Substitutions in a nanobody designed against a MarR family transcriptional regulator

The starting design was a 120-residue nanobody (VHH) modelled against a MarR family transcriptional regulator from Alcaligenaceae. It sat across a pair of target strands, the loop joining them and the helix that follows. None of the designs was made or assayed, and all structures and binding outcomes are computed predictions. Residues are numbered sequentially along each chain, without an antibody numbering scheme.

Target sequence: MTTVRNTGKEEHEDILSMTRQVHFSLLRTQDEVLAPLGLTAGQWMPLVLVSAGMASTPAELASLSDIDAGSMTRTLDRLESKSLVCRVRSIEDRRVVNITLTVKGVAVAHRVPHAVGRVLSKHLQGFSQDESTLLCRYLTRMIVNGRDDRQLTNR

Starting design: EVQLVESGGGLVQAGGSLRLSCAASGFTFSDFIAYWYRQAPGKEREWVAAIDSKDNIAYADSVKGRFTISRDNSKNTVYLQMNSLKPEDTAVYYCNVKVITERREIKNYWGQGTQVTVSS

Predicted structure:
Amino acid sequence: MTTVRNTGKEEHEDILSMTRQVHFSLLRTQDEVLAPLGLTAGQWMPLVLVSAGMASTPAELASLSDIDAGSMTRTLDRLESKSLVCRVRSIEDRRVVNITLTVKGVAVAHRVPHAVGRVLSKHLQGFSQDESTLLCRYLTRMIVNGRDDRQLTNR
Amino acid sequence: EVQLVESGGGLVQAGGSLRLSCAASGFTFSDFIAYWYRQAPGKEREWVAAIDSKDNIAYADSVKGRFTISRDNSKNTVYLQMNSLKPEDTAVYYCNVKVITERREIKNYWGQGTQVTVSS
């Protein structure tokens, strides 16, 4: 194909396709490494965030996971059906729902970072430290360039 | 008012043992989950062990086989028996208990922490 590659346009389209392909490869690999823990790629983040003390409400979990509230609700329903979390009300404000880890949930959450770490190790195999650092810099620049109407918490 | 008080920390040589206690005052353990965490200087807090009111128990991989969590409801106390201690176990150990009331409310309690130091 010779007609349209003489500008920056074809390179930009390749980057768009490549980032989409990397994203889906990362998701598929997350599903693979998490399957022995009974989790999918969409289900591990709330466990880790609650375990680390970084979040305790569905709203905080949705914000930190960068997904909408409805998607977080469905995720928490699935985690609760697996006996990994339970929903309880705050004693200080009964309108506030807190997510707490069961004993099983904290044990699963403990194993997630090692499993997820293998996803990145696989995709960065053969990268030098300098190459990984540069990749992060480029991705950060793209994220910042695209953030016109977004706040740090999103939505 | 409700308090959790950790005790049993101290200085011990590698290979030694300590028993930590987490005693509750001002409430009784009925439906609860109790956790032990630890935090070494310059590091993030890490989970160590958990037990609930149905005696489901779990341990972090780094302590499994060496540490035993238990409870005594008559004393409102959770214990952590720590055997075969290593210098890497040096940290402030914290007890966290989440009590779930009949109204499905959570009361979340933290102790003040107890220092464990394992010398080589």
């Amino acid at each position: 194909m010779t007609t349209v590659r003489n500008t920056g346009k074809e390179e930009h389209e390749d980057i768009l396709s490549m980032t989409r392909q990397v994203h889906f490869s990362l998701l598929r690999t997350q599903d693979e490494v998490l399957a022995p823990l009974g989790l999918t790629a969409g289900q591990w983040m709330p466990l880790v965030l609650v375990s680390a003390g970084m979040a305790s409400t569905p709203a905080e979990l949705a914000s930190l996971s960068d997904i909408d509230a409805g998607s977080m609700t469905r995720t928490l329903d699935r985690l609760e059906s697996k006996s990994l979390v339970c929903r309880v009300r705050s004693i200080e404000d009964r309108r506030v729902v807190n997510i707490t880890l069961t004993v099983k949930g904290v044990a699963v959450a403990h194993r997630v970072p090692h499993a997820v770490g293998r996803v990145l190790s696989k995709h960065l195999q053969g990268f030098s430290q300098d190459e990984s650092t540069l990749l992060c810099r480029y991705l950060t620049r793209m994220i910042v360039n695209g953030r016109d109407d977004r706040q740090l918490t999103n939505r | 008012e409700v308090q959790l008080v950790e005790s049993g920390g101290g200085l011990v040589q590698a290979g030694g043992s300590l028993r930590l206690s987490c005693a509750a005052s001002g409430f009784t353990f009925s439906d609860f989950i109790a956790y032990w965490y630890r935090q070494a200087p310059g590091k993030e807090r890490e989970w160590v062990a958990a037990i609930d009111s149905k005696d489901n128990i779990a341990y972090a991989d780094s302590v499994k086989g060496r540490f035993t969590i238990s409870r005594d409801n008559s004393k409102n106390t959770v214990y952590l028996q720590m055997n075969s201690l290593k210098p890497e176990d040096t940290a402030v150990y914290y007890c966290n208990v989440k009590v779930i009331t009949e109204r499905r409310e959570i009361k979340n309690y933290w102790g003040q922490g107890t220092q464990v130091t394992v010398s080589s």

CDR3 ran along the target's strands and loop. Its Arg104 and Ile106 formed backbone hydrogen bonds with target Arg89, and Ile106 did so with target Ile91 as well. Binder Lys98, Ile100 and Ile106 together covered target Val88 and Thr100, while binder Glu105 formed a salt bridge with target Arg94. At the helix, CDR2 gathered around target Val103, framework Trp47 lay against target Val106, Ala107 and His110, and framework Asp61 paired with target Arg111. Between these patches, Tyr35 of CDR1 hydrogen-bonded to the backbone of target Leu101.

Round 1. A50G/K98R gave a much poorer predicted binder than the starting design. Binder Ala50 had rested on target Val103 and binder Lys98 on target Thr100, but the variant could not be placed reliably on the target. Glycine removes a methyl group and loosens the backbone, whereas arginine keeps the charge of lysine on a larger group. This round could not separate their effects.

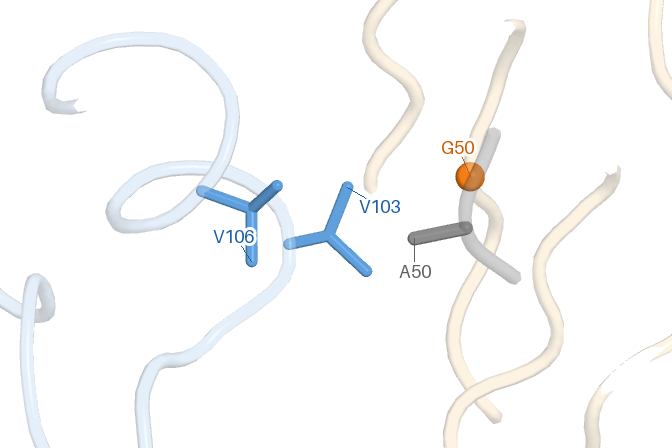
Binder substitution A50G is shown near target Val103 and Val106, with the old side chain in gray, the new residue in orange and target residues in blue. These views use one predicted model apiece and draw its polar contacts as dashes; the discussion ignores those that don't recur across predictions.

Round 2. With A58I, predicted affinity was far lower. Ala58 in CDR2 had only grazed target Val103 and Ala107, and no dependable binding mode emerged with isoleucine. Although that surface is nonpolar, the gap beside the helix may have been too narrow for a branched side chain.

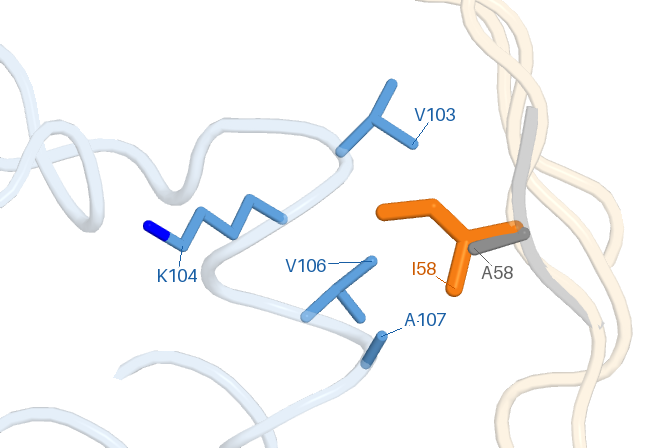
A58I is superimposed on the earlier design's pose, beside target Val103, Lys104, Val106 and Ala107.

Round 3. E105W was predicted to be severely damaging. Glu105 in CDR3 had lain against target Ile91 and formed a salt bridge with target Arg94. Tryptophan removed that negative charge and introduced a bulky ring between residues that bonded to the target backbone. Either change could explain why the model no longer settled on a complex.

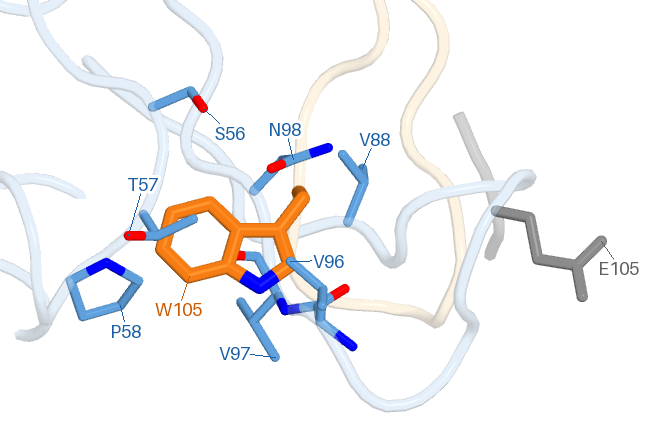
E105W is overlaid on the earlier design's pose, among target residues including Thr57, Val88, Val96 and Asn98.

Round 4. The I57R/I100W variant was a far poorer predicted binder. Binder Ile57 had made only glancing contact with target Val103, while binder Ile100 had formed a hydrophobic contact with target Val88. The variant's position was uncertain, so neither the new charge in CDR2 nor possible crowding at the target strand could be singled out.

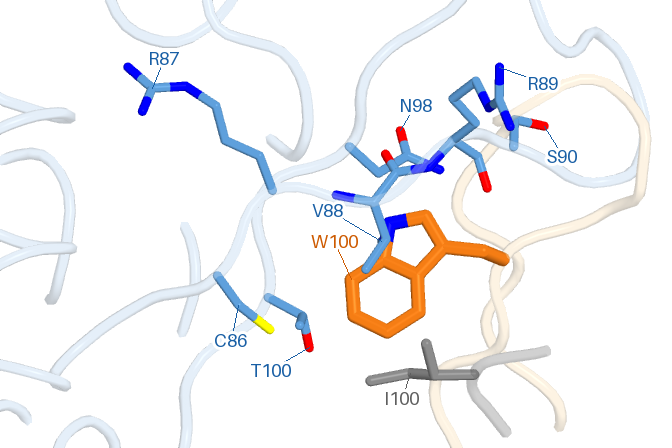
I100W is placed on the earlier design's pose, near target residues including Arg87, Val88, Asn98 and Thr100.

Round 5. Predicted affinity was much lower for D52Y/R104A. Binder Asp52 had sat against target Val103, and the side chain of binder Arg104 had hydrogen-bonded to the backbone of target Arg87. Alanine cannot supply that side-chain bond, and tyrosine needs considerably more room than aspartate. Without a trustworthy model of the complex, both remained possible causes.

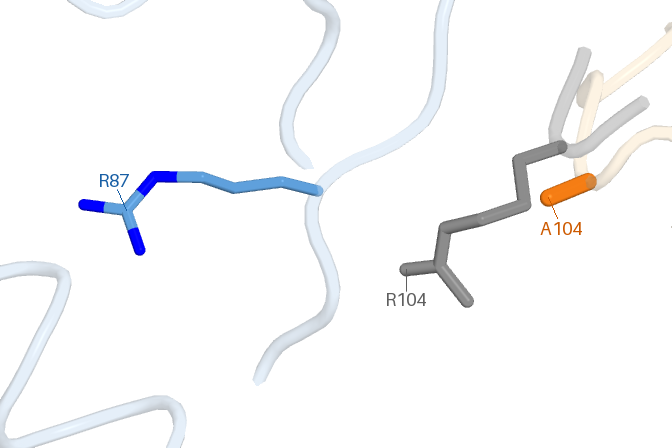
R104A is superimposed on the earlier design's pose, next to target Arg87.

Round 6. I33M/E105D was predicted to be damaging. Binder Met33 packed against target Thr102, which isoleucine had only brushed. The shorter Asp105, however, lost the salt bridge to target Arg94 and made only faint contact with the target from Arg89 to Ile91. The nanobody shifted, breaking the hydrogen bonds from its Arg104 to target Arg87 and from its Ile106 to target Arg89. This suggested that reach mattered alongside charge at position 105, although methionine may also have contributed.

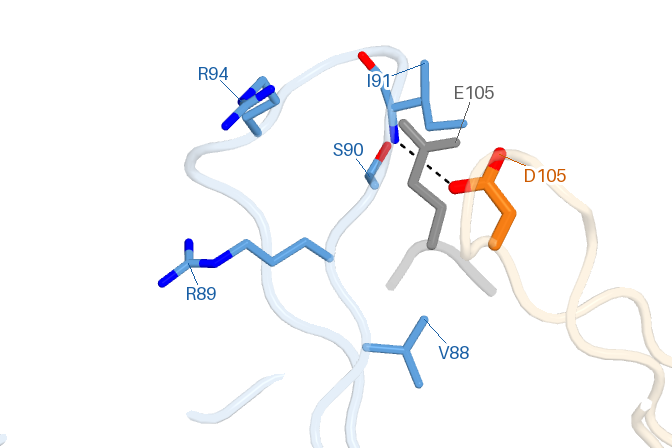
E105D is shown with target Val88, Arg89, Ser90, Ile91 and Arg94.

Round 7. Y35R produced a much poorer predicted binder. The arginine leaned on target Val106 but did not reproduce the tyrosine's hydrogen bond to the backbone of target Leu101. The nanobody moved, bringing its Ile33 onto target Val103 and its Arg104 onto target Val88 and Ile91. These gains apparently did not offset the losses, which included the contacts of framework Ala60 and Asp61 with target His110 and the hydrogen bond to target Arg87.

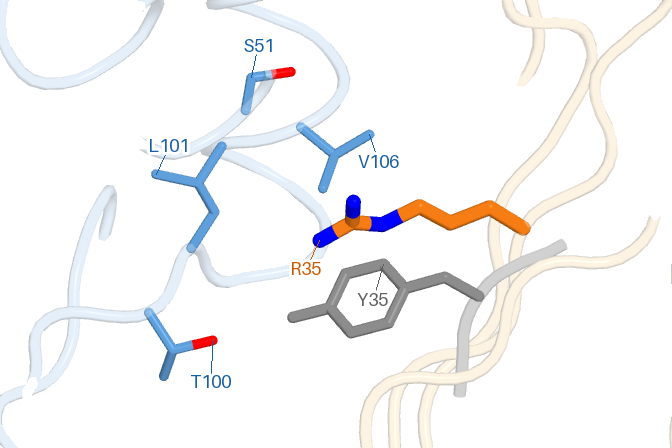
Y35R is shown with target Ser51, Thr100, Leu101 and Val106.

Round 8. N56G/E105D was predicted to be highly damaging, leaving the starting design as the best design so far. Glycine removed the binder side chain that had touched target Val103, and no reliable complex was obtained. Both variants containing Asp105 had now fared poorly, consistent with a need for the longer glutamate, but each carried a second substitution.

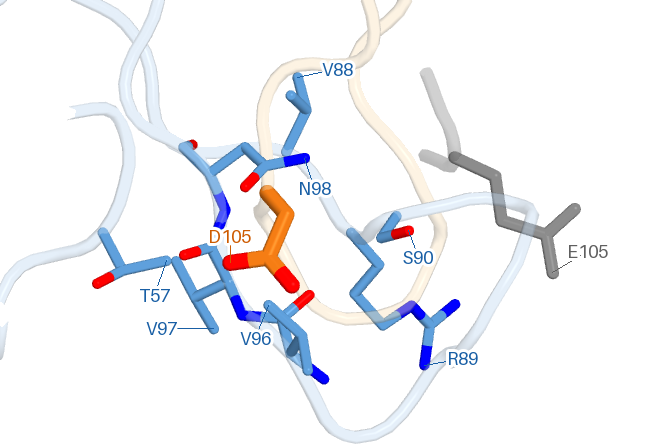
E105D is overlaid on the earlier design's pose, near target residues including Val88, Arg89, Ser90 and Asn98.

Round 9. K54D/K98H had higher predicted affinity and became the best design so far. Binder position 54 made no persistent target contact before or after, and His98 gave up the lysine's packing against target Thr100. As the nanobody shifted, its Ile33 settled onto target Thr102 and Val103, and its Tyr59 gained a backbone hydrogen bond with target Arg111. Binder Tyr35 lost its bond to target Leu101, while binder Ala50 and Ala60 drew away from target Val103 and His110, respectively. The contacts did not clearly explain the gain. Removing two lysines may have suited this arginine-rich site, but neither substitution was tried alone.

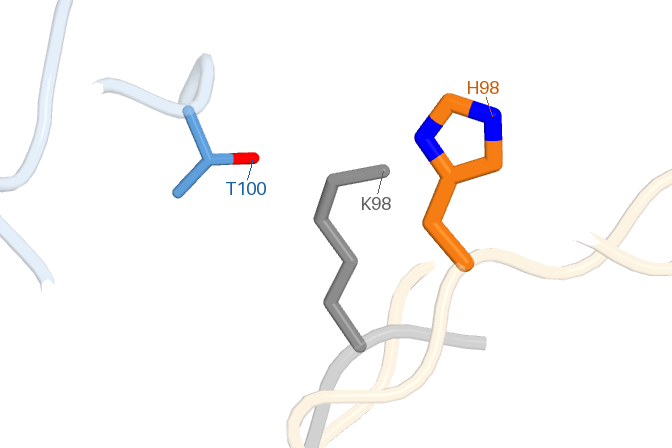
K98H is shown beside target Thr100.

Round 10. Added to the round 9 design, D52V/E102F made predicted affinity far lower. Binder Asp52 had still rested on target Val103, whereas binder Glu102 had scarcely reached target Ile91. Hydrophobic replacements might seem suited to those partners, yet the variant found no convincing placement. As in round 5, the loss of Asp52 was a possible cause, confounded by a CDR3 substitution.

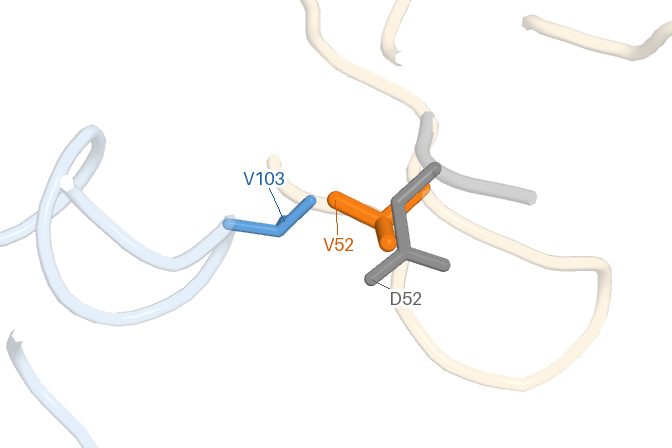
D52V is superimposed on the earlier design's pose, beside target Val103.

Round 11. N108R was predicted to be tolerated, with essentially no change, and was not carried forward. Neither asparagine nor arginine at this CDR3 position held a lasting contact with the target, which probably explained why the added size and charge mattered little.

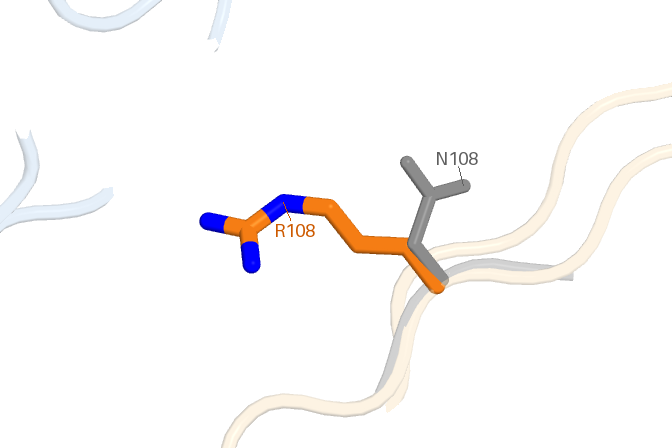
N108R is shown with no target residue close enough to be drawn.

Round 12. I33L/Y35Q yielded a better predicted binder, which replaced the round 9 design as the best design so far. Binder Leu33 kept the contacts with target Thr102 and Val103 and also reached Val106. Binder Gln35 lay against target Val106, as tyrosine had in the round 9 design. Framework Tyr37 gained a hydrogen bond to target His110, while the bond between binder Tyr59 and target Arg111 disappeared. The different branching of leucine and the slimmer, neutral glutamine may have fitted the helix more closely, but the gain could be assigned only to the pair.

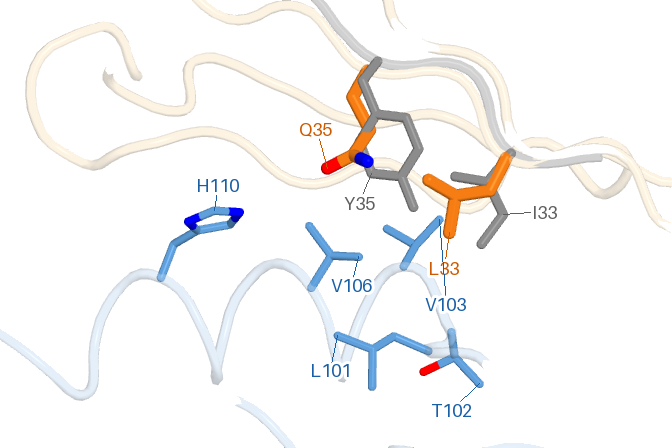
I33L/Y35Q is shown with target Leu101, Thr102, Val103, Val106 and His110.

Round 13. Predicted affinity was lower with A50G/R103L, and the pair was not retained. Binder Leu103 still touched target Glu92 and gained a backbone hydrogen bond with target Ile91, but the arginine's salt bridge to Glu92 was gone. Binder Gly50 lost the alanine's light contact with target Val106. Although the bond from binder Tyr59 returned, binder Leu33 no longer packed against target Thr102 and Val106, nor binder Asn56 against target Val103. The missing charge pair and the looser fit at the helix were both plausible causes.

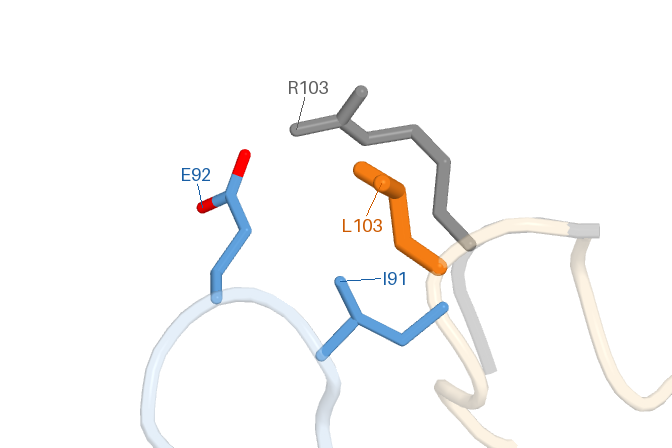
R103L is shown with target Ile91 and Glu92.

Round 14. L33R/R104F was predicted to be strongly damaging relative to the round 12 design. Binder Leu33 had covered target Thr102, Val103 and Val106, and binder Arg104 had by then lain across target Val88 and Ile91. The variant could not be positioned with confidence. Burying a charge against the helix valines would probably be costly, although the rigid phenylalanine ring might also have disturbed CDR3.

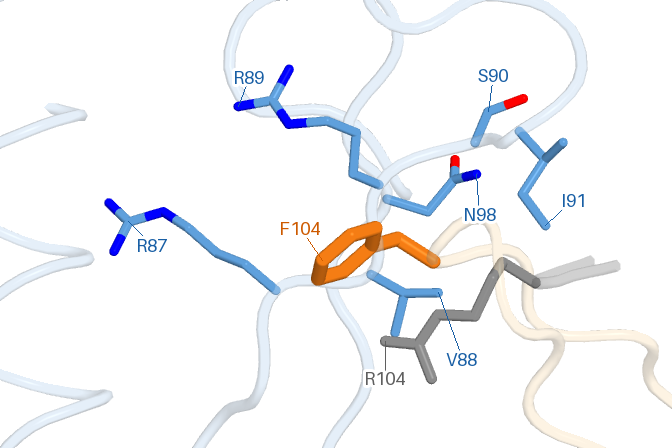
R104F is overlaid on the earlier design's pose, near target residues including Arg87, Val88, Arg89 and Ile91.

Round 15. H98R was predicted to be advantageous over the round 12 design and was kept. Binder His98 had hardly reached target Thr100, whereas Arg98 packed against it and hydrogen-bonded to the backbone of target Leu101. Binder Tyr59 also regained its backbone bond with target Arg111. The length and hydrogen-bond donors of arginine probably allowed a contact that neither lysine nor histidine had made. Arg98 had also been present in round 1, so that poor outcome may have reflected the accompanying Gly50 or the different surrounding sequence.

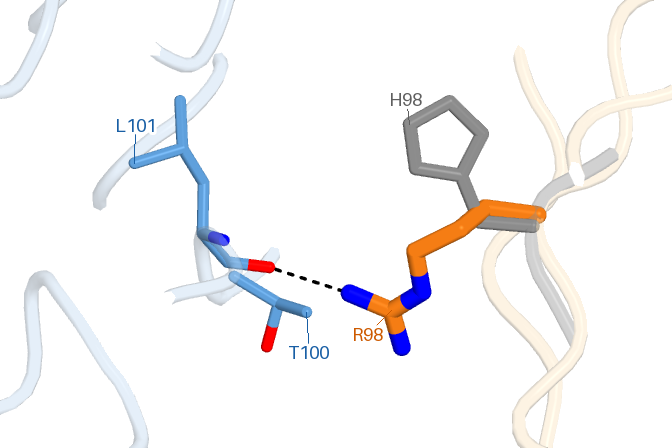
H98R is shown with target Thr100 and Leu101.

The round 15 design was the best overall. It carried I33L/Y35Q/K54D/K98R relative to the starting design and was a far better predicted binder, with a confidently modelled interface.

Final design: EVQLVESGGGLVQAGGSLRLSCAASGFTFSDFLAQWYRQAPGKEREWVAAIDSDDNIAYADSVKGRFTISRDNSKNTVYLQMNSLKPEDTAVYYCNVRVITERREIKNYWGQGTQVTVSS

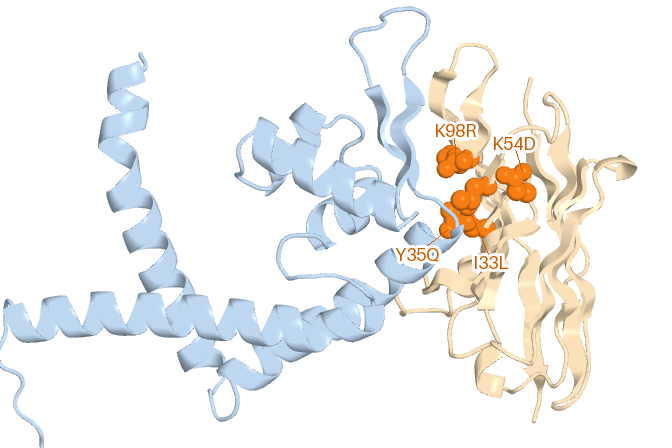
The whole final complex is shown with the target in pale blue, the binder in pale orange and the side chains that differ from the start as orange spheres.

At the target helix, the predictions favored closely fitting, uncharged side chains over Val103, Val106 and Ala107. Binder Leu33 and Gln35, introduced together, provided these alongside Trp47, with Asp52 and Asn56 bordering target Val103. Farther along, polar groups suited the target: binder Tyr37 hydrogen-bonded to His110, and binder Asp61 and the Tyr59 backbone engaged Arg111. At the strands, the predictions favored aliphatic Ile100 and Ile106 in the binder over target Val88, Asn98 and Thr100, with binder Arg104 lying on target Val88 and Ile91 and binder Arg103 paired with target Glu92. The clearest individual gain came from a long hydrogen-bond donor, arginine, at binder position 98, reaching the backbone of target Leu101.

The substitutions most clearly to avoid were A58I, Y35R and E105W, each predicted to be very damaging alone in the starting design. The case for binder Glu105 was less certain in the final complex, where it lay near the like charge of target Glu92. Paired substitutions gave weaker evidence against glycine at binder positions 50 and 56, a charge at 33, aromatic rings at 100 and 104, and replacement of Asp52 or Arg103.